The target is the dual-action ribosomal maturation protein DarP from Idiomarinaceae.

Target sequence: MQRDNQDEHLDDGDLSKTQLKRHSQDMHDLGVKLVKMGSNGLKQIPLDDETFAAVKLAKKIENKREGYRRQLQLVAKLLRQRDTAPILAAIDELENRALYQAAHFHALEKWRDRVINQGDDAIQELLDVYPHGDRQQLRQYARQAAKELEQNKPPAASRALFKYIRSLSESST

Starting nanobody, numbered sequentially along the chain: QVQLVESGGGLVQAGGSLRLSCAASGFISLVSEVAWYRQAPGKEREWVAAIFTSDGRTKYADSVKGRFTISRDNAKNTVYLQMNSLKPEDTAVYYCYVLGWEDYWGQGTQVTVSA

Predicted starting complex, target first:
Amino acid sequence: MQRDNQDEHLDDGDLSKTQLKRHSQDMHDLGVKLVKMGSNGLKQIPLDDETFAAVKLAKKIENKREGYRRQLQLVAKLLRQRDTAPILAAIDELENRALYQAAHFHALEKWRDRVINQGDDAIQELLDVYPHGDRQQLRQYARQAAKELEQNKPPAASRALFKYIRSLSESST
Amino acid sequence: QVQLVESGGGLVQAGGSLRLSCAASGFISLVSEVAWYRQAPGKEREWVAAIFTSDGRTKYADSVKGRFTISRDNAKNTVYLQMNSLKPEDTAVYYCYVLGWEDYWGQGTQVTVSA
Repeated sequence: MQRDNQDEHLDDGDLSKTQLKRHSQDMHDLGVKLVKMGSNGLKQIPLDDETFAAVKLAKKIENKREGYRRQLQLVAKLLRQRDTAPILAAIDELENRALYQAAHFHALEKWRDRVINQGDDAIQELLDVYPHGDRQQLRQYARQAAKELEQNKPPAASRALFKYIRSLSESST
Repeated sequence: QVQLVESGGGLVQAGGSLRLSCAASGFISLVSEVAWYRQAPGKEREWVAAIFTSDGRTKYADSVKGRFTISRDNAKNTVYLQMNSLKPEDTAVYYCYVLGWEDYWGQGTQVTVSA
């Protein structure tokens, strides 16, 4: 008796109206996410040509209320008609890469500040991480940055130091 | 292509105030420093003020200290230069500069201070 209900319950081929509504909203939310994405990031998402063109048009007309709304509906429709797992995986990879980049950028800022404030001790620690760095160049930037601060000059050496450390991080072998 | 857009320039009488804004038209996700520069006709571009995003500290050229204030609205990702007690010597094109992964310069906004 109860097994007949379980057999009907186990018929997983049918989606409820609630599940279909949730899926439609998820595809709309994914469409909005793609439209809000930067152009370089969007190129890395494995979109078919039709969906890519639809997203690009939506980005272009974002300030045209009715046209934008209809274009978002088209994007969501196209997404509902395909496998979105590769799209979601690519978005996740981009977001993880963005988090890593942000942490790396903040580490470069900390290195710059430490080299200026702590001199040779911080320079040695930096060279332990980036052995191809030029110790004398780092000392020159640190001295020039300290002089700029003392003389209330624009922070040109601090900027050059940041760029130099960034270049070391980009050429690691 | 990212562009910095300055706004808020104009004509003002000596002793007046203006607020300049600097915003990016595109994607600049990581910023270490924002600065303002200015260039009067026939003169070299000169530094005016800077704000560092890591700790929010600010620096000012001696010629504007006490009159100008640089600030940042993190929610809008916009940097401002409040210019008070303006003098005719402050007349210049004002440029926004951003240090991030790359250097960015704005197009400039004209500030004119009449005697």

All structures and binding effects here are model predictions, and experiments might show otherwise.

Round 1. Variant Ser32→Val is predicted to be strongly affinity-lowering against the parent, the best design so far. In the binder's CDR1, Ser32 packs against the target's Phe105 and Glu109 and hydrogen-bonds to Glu109 and Arg112. Valine has no hydroxyl to offer these charged partners, which may explain why the model cannot place the variant reliably.

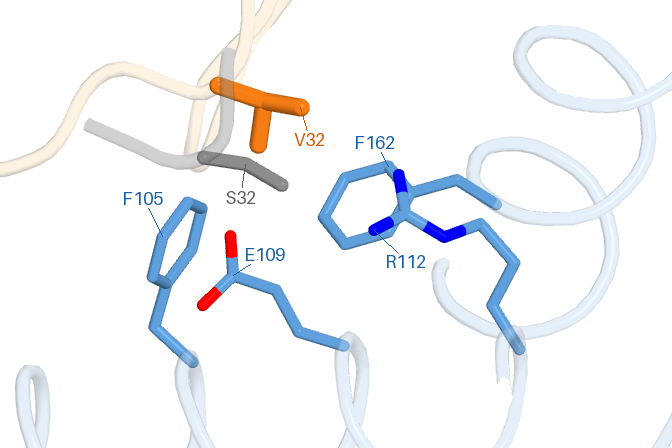
Ser32→Val near target Phe105, Glu109 and Arg112, with the old side chain gray, the new one orange and target residues blue. Each close-up shows one of several predicted models, with close polar atoms joined by dashes; the text goes by what most predictions agree on, which may be fewer bonds.

Round 2. Predicted affinity for Glu33→Tyr/Ser54→Arg/Trp101→Tyr: a steep decline from the parent. Glu33 in CDR1 forms a salt bridge with the target's Arg159, while Ser54 in CDR2 only grazes Glu109. Trp101 in CDR3 lies against target His104, Phe105 and Leu108, and its backbone hydrogen-bonds to Arg166. The variant has no dependable pose, and either the lost charge or the smaller ring could contribute.

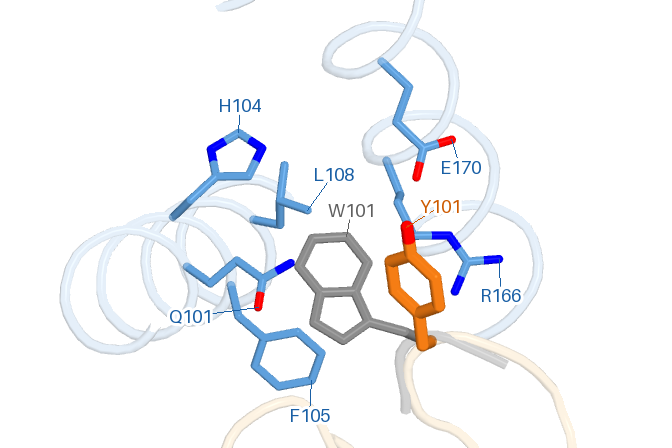
Trp101→Tyr on the parent's pose, near target His104, Phe105, Leu108 and Arg166.

Round 3. Against the parent, Glu33→Asp/Lys59→Glu/Trp101→His loses heavily on predicted affinity. Aspartate keeps the charge but shortens the reach toward the target's Arg159, and histidine covers less surface than tryptophan. Glutamate cannot donate the hydrogen bond that Lys59 in CDR2 makes to the backbone of target Lys153. With no convincing complex, these effects cannot be separated.

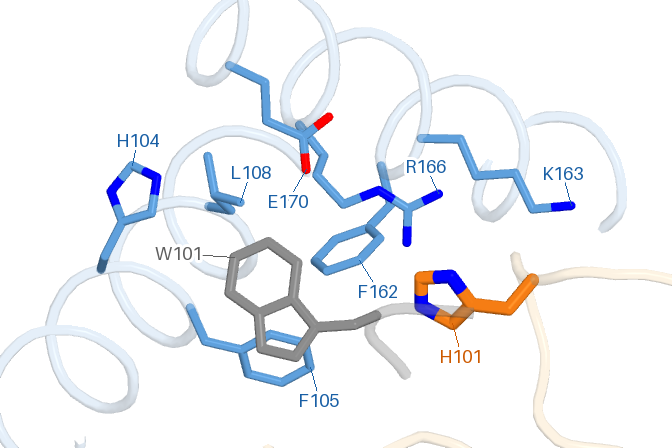
Trp101→His on the parent's pose, near target His104, Phe105, Leu108 and Arg166.

Round 4. The Gly100→Ser variant is expected to bind about as well as the parent and is not kept. This CDR3 position hydrogen-bonds to the target's Arg166 through its backbone, and serine preserves that bond.

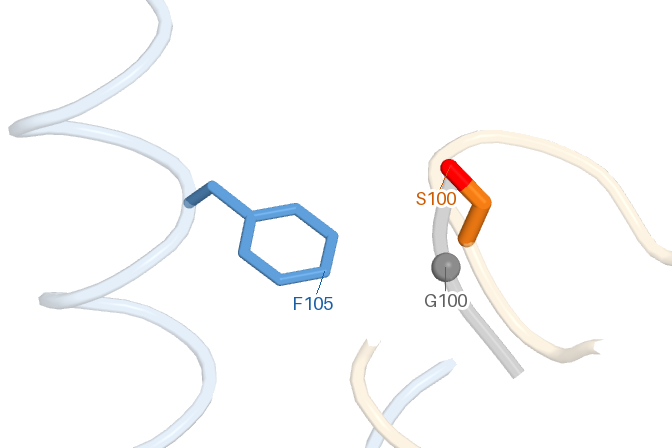
Gly100→Ser beside target Phe105.

Round 5. For Gly100→Leu, the model expects binding to fall sharply. No trustworthy pose emerges. Since serine is tolerated, the loop probably has room for a small side chain, while a bulky one disturbs its approach to the target's Arg166.

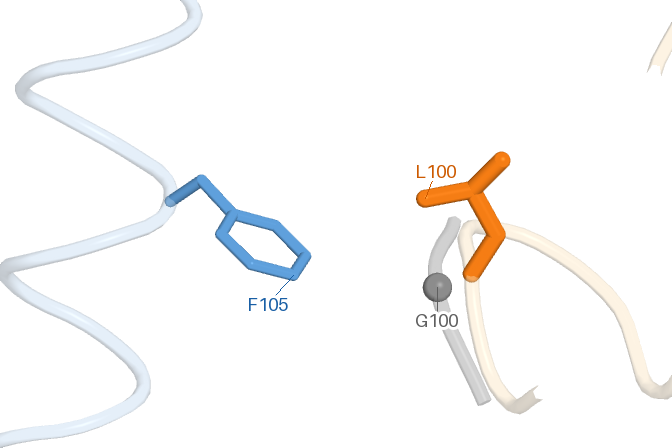
Gly100→Leu on the parent's pose, beside target Phe105.

Round 6. Variant Val31→Arg/Ser32→Asn/Phe52→Leu is predicted to be strongly affinity-lowering. Val31 in CDR1 only brushes target Phe105 and Glu109, and Phe52 in CDR2 rests on Pro155. Asparagine may be too large for Ser32's hydrogen-bonding site, and leucine lacks a flat ring to lay against proline. The binding mode is unresolved, so both ideas remain tentative.

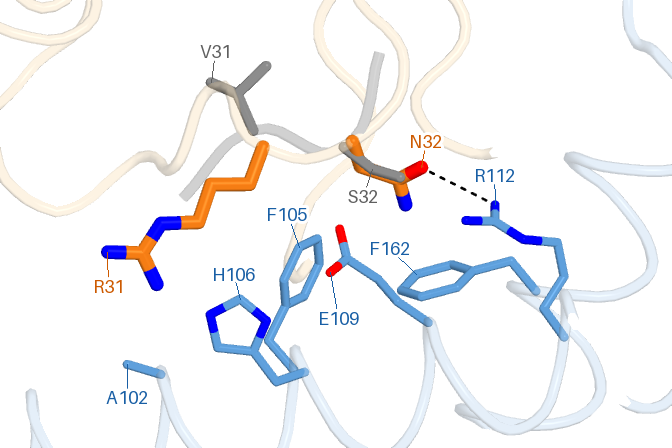
Ser32→Asn and Val31→Arg near target Phe105, Glu109 and Arg112.

Round 7. Predicted affinity for Leu30→Tyr/Ala35→Ser/Tyr97→Arg: far below the parent. In CDR1, Leu30 sits against target Ala102 and Phe105, and Ala35 scarcely reaches Arg159. Tyr97 in CDR3 packs against that arginine, so a positive charge here could be repelled. The model finds no firm placement, and no single mutation can be blamed.

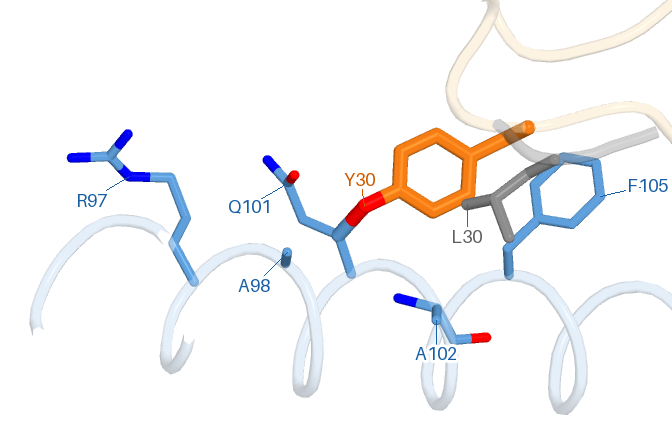
Leu30→Tyr near target Gln101, Ala102 and Phe105.

Round 8. Against the parent, Ser54→Pro/Leu99→Phe/Asp103→Leu loses by a wide margin on predicted affinity. In CDR3, Leu99 contacts target Arg159, Phe162 and Lys163, and Asp103 forms a salt bridge with Lys163. The variant does not dock convincingly. Removing that acid is one plausible cause, though proline may also strain CDR2.

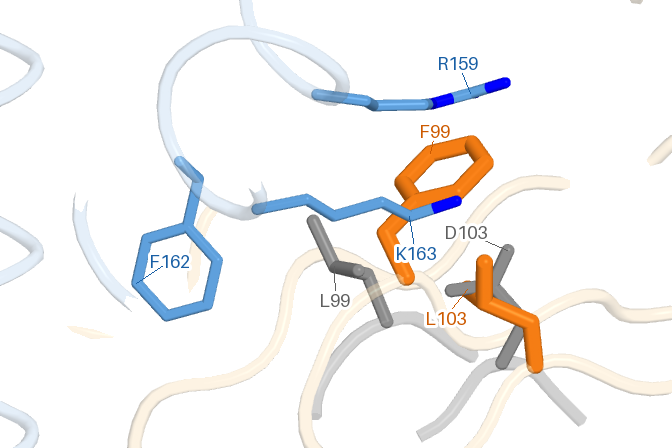
Leu99→Phe and Asp103→Leu on the parent's pose, near target Arg159, Phe162 and Lys163.

Round 9. The Val34→Met variant is expected to bind about as well as the parent and is set aside. Neither side chain at this CDR1 position makes lasting contact with the target.

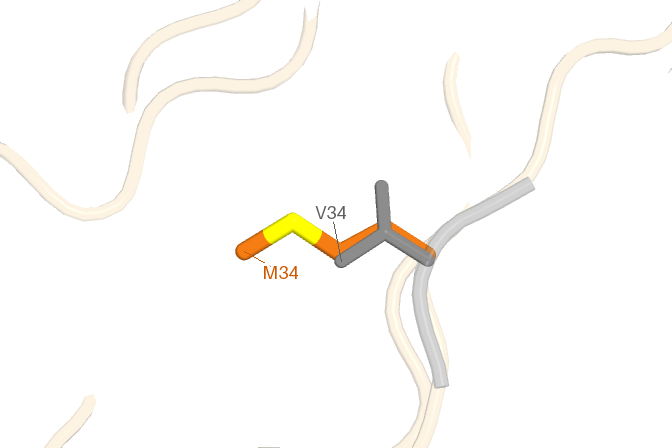
Val34→Met, with no target residue close enough to draw.

Round 10. For Tyr97→Asp/Leu99→Phe/Asp103→Ser, the model expects binding to drop steeply. The mutations remove both the ring against the target's Arg159 and the acid paired with Lys163, and no reliable pose remains. As in round 8, Phe99 arrives with the loss of Asp103, so its own effect is unknown.

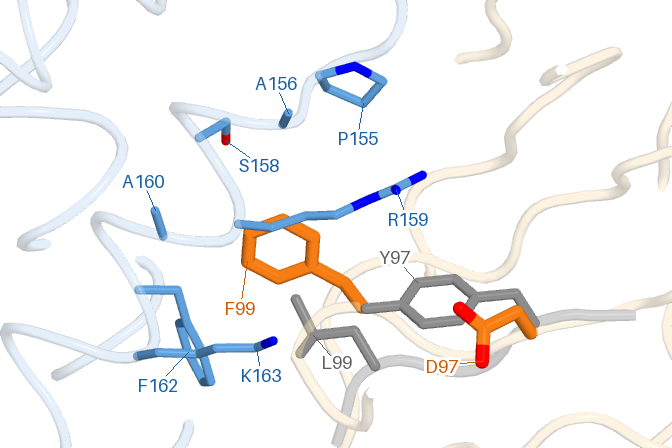
Leu99→Phe and Tyr97→Asp on the parent's pose, near target Arg159, Phe162 and Lys163.

Round 11. Variant Leu99→Asn is predicted to be strongly affinity-enhancing and becomes the parent. Asn99 still packs against the target's Arg159 but gives up leucine's contacts with Phe162 and Lys163. The binder's Ser32 also loses its packing on Phe105 and its hydrogen bond to Arg112. These contact changes do not explain the gain.

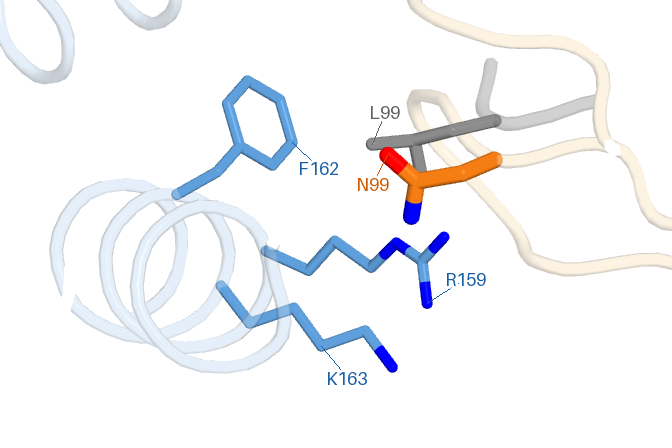
Leu99→Asn near target Arg159, Phe162 and Lys163.

Round 12. Predicted affinity for Leu30→Phe/Lys59→Leu/Asn99→His: a decline from the parent. Phe30 adds target Gln101 to the contacts with Ala102 and Phe105, and His99 reaches Lys163 as well as Arg159. Lys59, which in this parent only skims target Leu149 and Asn152, gives way to a leucine resting on Pro155.

Elsewhere in the binder, Ser32 regains its bond to Arg112 and framework Trp47 gains packing against Lys153 and Pro155. Tyr60, however, loses its backbone hydrogen bond to the target's Asn152. That loss may outweigh the added packing, though the three mutations cannot be judged separately.

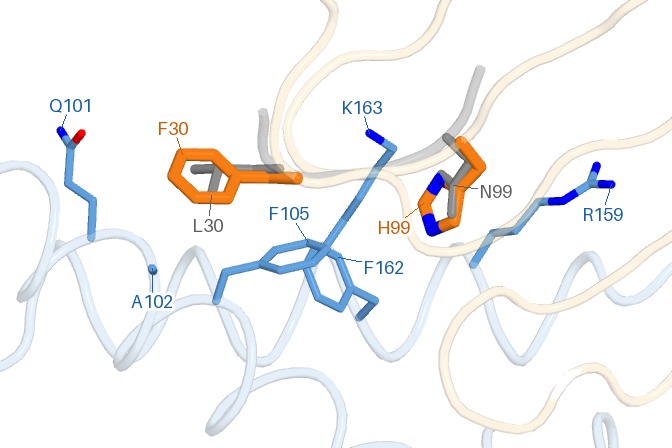
Leu30→Phe and Asn99→His near target Gln101, Ala102, Phe105, Arg159 and Lys163.

Round 13. Against the parent, Val31→Ile/Asn99→Phe/Asp103→Glu wins on predicted affinity, and all three mutations are carried forward. Ile31, like valine, makes only glancing contact with the target's Phe105. Phe99 extends the packing from Arg159 to Phe162 and Lys163, where a ring suits both the aromatic neighbor and the long stems of the basic residues. Glu103 keeps the salt bridge to Lys163.

Credit belongs to the set. Still, Phe99 is evidently acceptable here, which suggests that its companion mutations were the trouble in rounds 8 and 10.

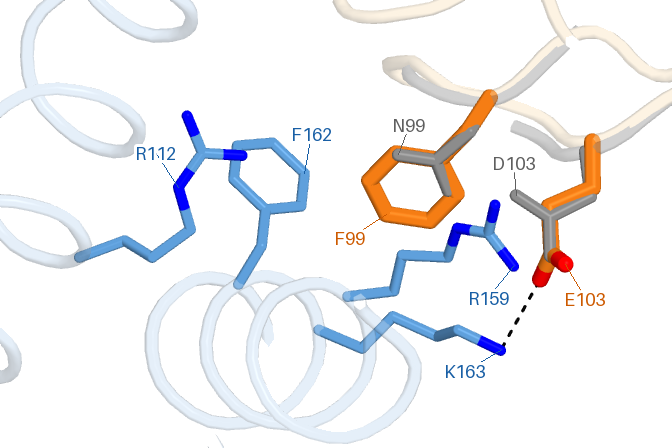
Asn99→Phe and Asp103→Glu near target Arg159, Phe162 and Lys163.

Round 14. The Lys59→Phe variant is expected to bind less tightly than the parent. The ring packs against the target's Leu149, which lysine only grazed. Binder Ser32 gains packing on Glu109 and Trp47 on Pro155, but Tyr60 again loses its backbone bond to Asn152. Together with round 12, this suggests that a hydrophobic residue at 59 shifts the binder's fit on this target loop at the cost of a useful hydrogen bond.

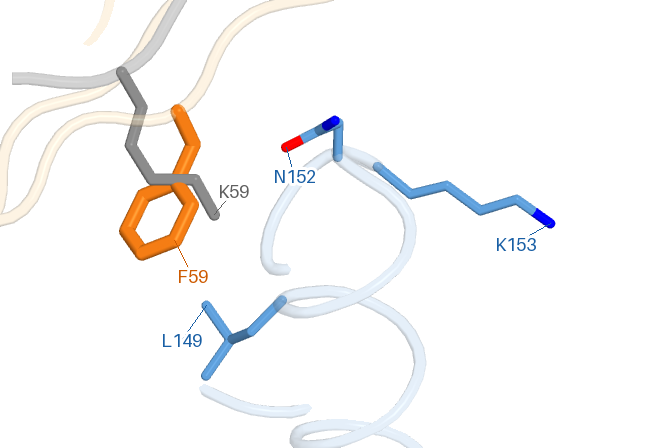
Lys59→Phe near target Leu149, Asn152 and Lys153.

Round 15. For Leu30→Tyr/Ser32→Asp/Tyr97→Asp, the model expects binding to fall a long way. The variant has no settled pose. Asp32 would put a negative charge beside the target's Glu109, Asp97 removes the ring against Arg159, and Tyr30 may crowd Ala102 and Phe105. Each position has featured in an earlier large decline, but only 32 has been changed alone.

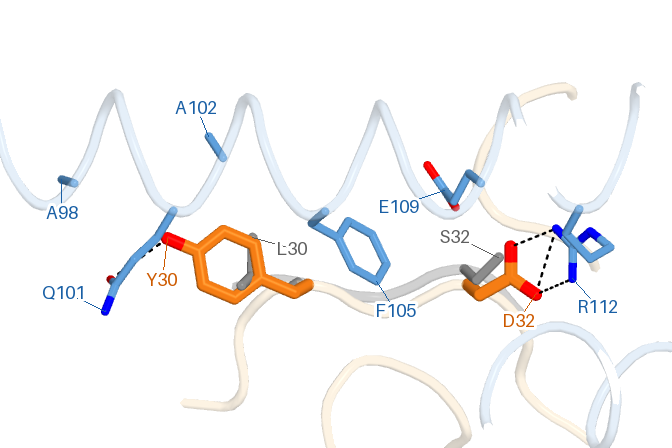
Leu30→Tyr and Ser32→Asp near target Ala102, Phe105, Glu109 and Arg112.

Round 16. Variant Arg57→Leu is predicted to be affinity-preserving, and the parent stays. This CDR2 position has no persistent contact with the target before or after, which fits the lack of effect.

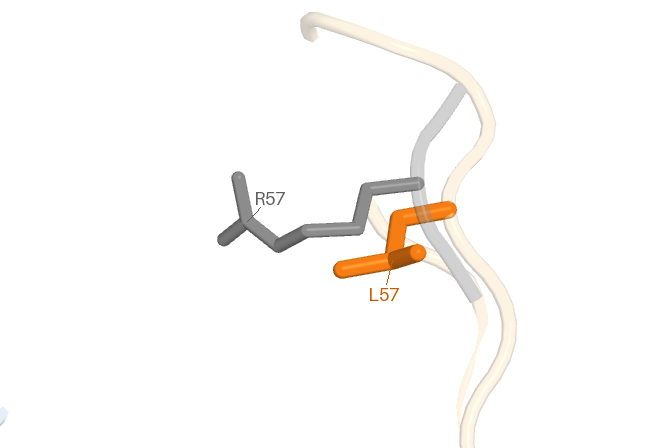
Arg57→Leu, with no target residue within drawing range.

Round 17. Predicted affinity for Glu33→Pro: a large decline from the parent. Proline cannot form the salt bridge to the target's Arg159 and may also distort CDR1. As with the variants carrying tyrosine or aspartate here, the model cannot position the binder with confidence.

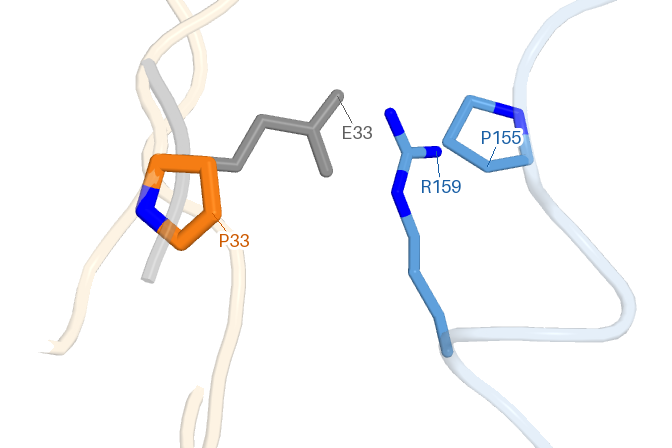
Glu33→Pro on the parent's pose, near target Pro155 and Arg159.

The best design is the round 13 variant, which differs from the start by Val31→Ile/Leu99→Phe/Asp103→Glu. It is predicted to bind far better than the starting nanobody, with moderate confidence in the modelled interface.

Final sequence: QVQLVESGGGLVQAGGSLRLSCAASGFISLISEVAWYRQAPGKEREWVAAIFTSDGRTKYADSVKGRFTISRDNAKNTVYLQMNSLKPEDTAVYYCYVFGWEEYWGQGTQVTVSA

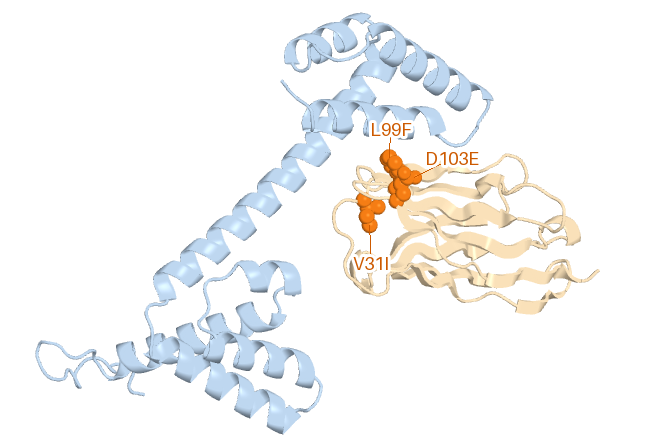
The final complex, with the target pale blue, the binder pale orange and side chains that differ from the start as orange spheres.

The predictions favor a binder that surrounds the target's Arg159, with a salt bridge from Glu33, a hydrogen bond from framework Tyr37, and packing from Tyr97 and residue 99. Phenylalanine at 99 works alongside an acid at 103 that pairs with target Lys163. Asparagine at 99 also does well, so hydrophobic bulk there is not essential.

On the helix bearing the target's Phe105, the favored arrangement has binder Leu30 and the large ring of Trp101 providing packing, and the small hydroxyl of Ser32 bonding to Glu109 and Arg112. Along the target loop from Asn152 to Pro155, binder Trp47 and Phe52 supply aromatic contacts, while Asp62 and the Tyr60 backbone hydrogen-bond to Asn152. Support for keeping Leu30, Phe52, Tyr97, Trp101 and the acid at 103 comes only from contacts and combined mutations.

In the binder, the predictions argue against replacing Ser32 or Glu33, adding bulk at 100, or putting a hydrophobic residue at 59. The substitutions tried at 34 and 57 make no appreciable difference, and extra contacts alone are a poor guide to predicted affinity.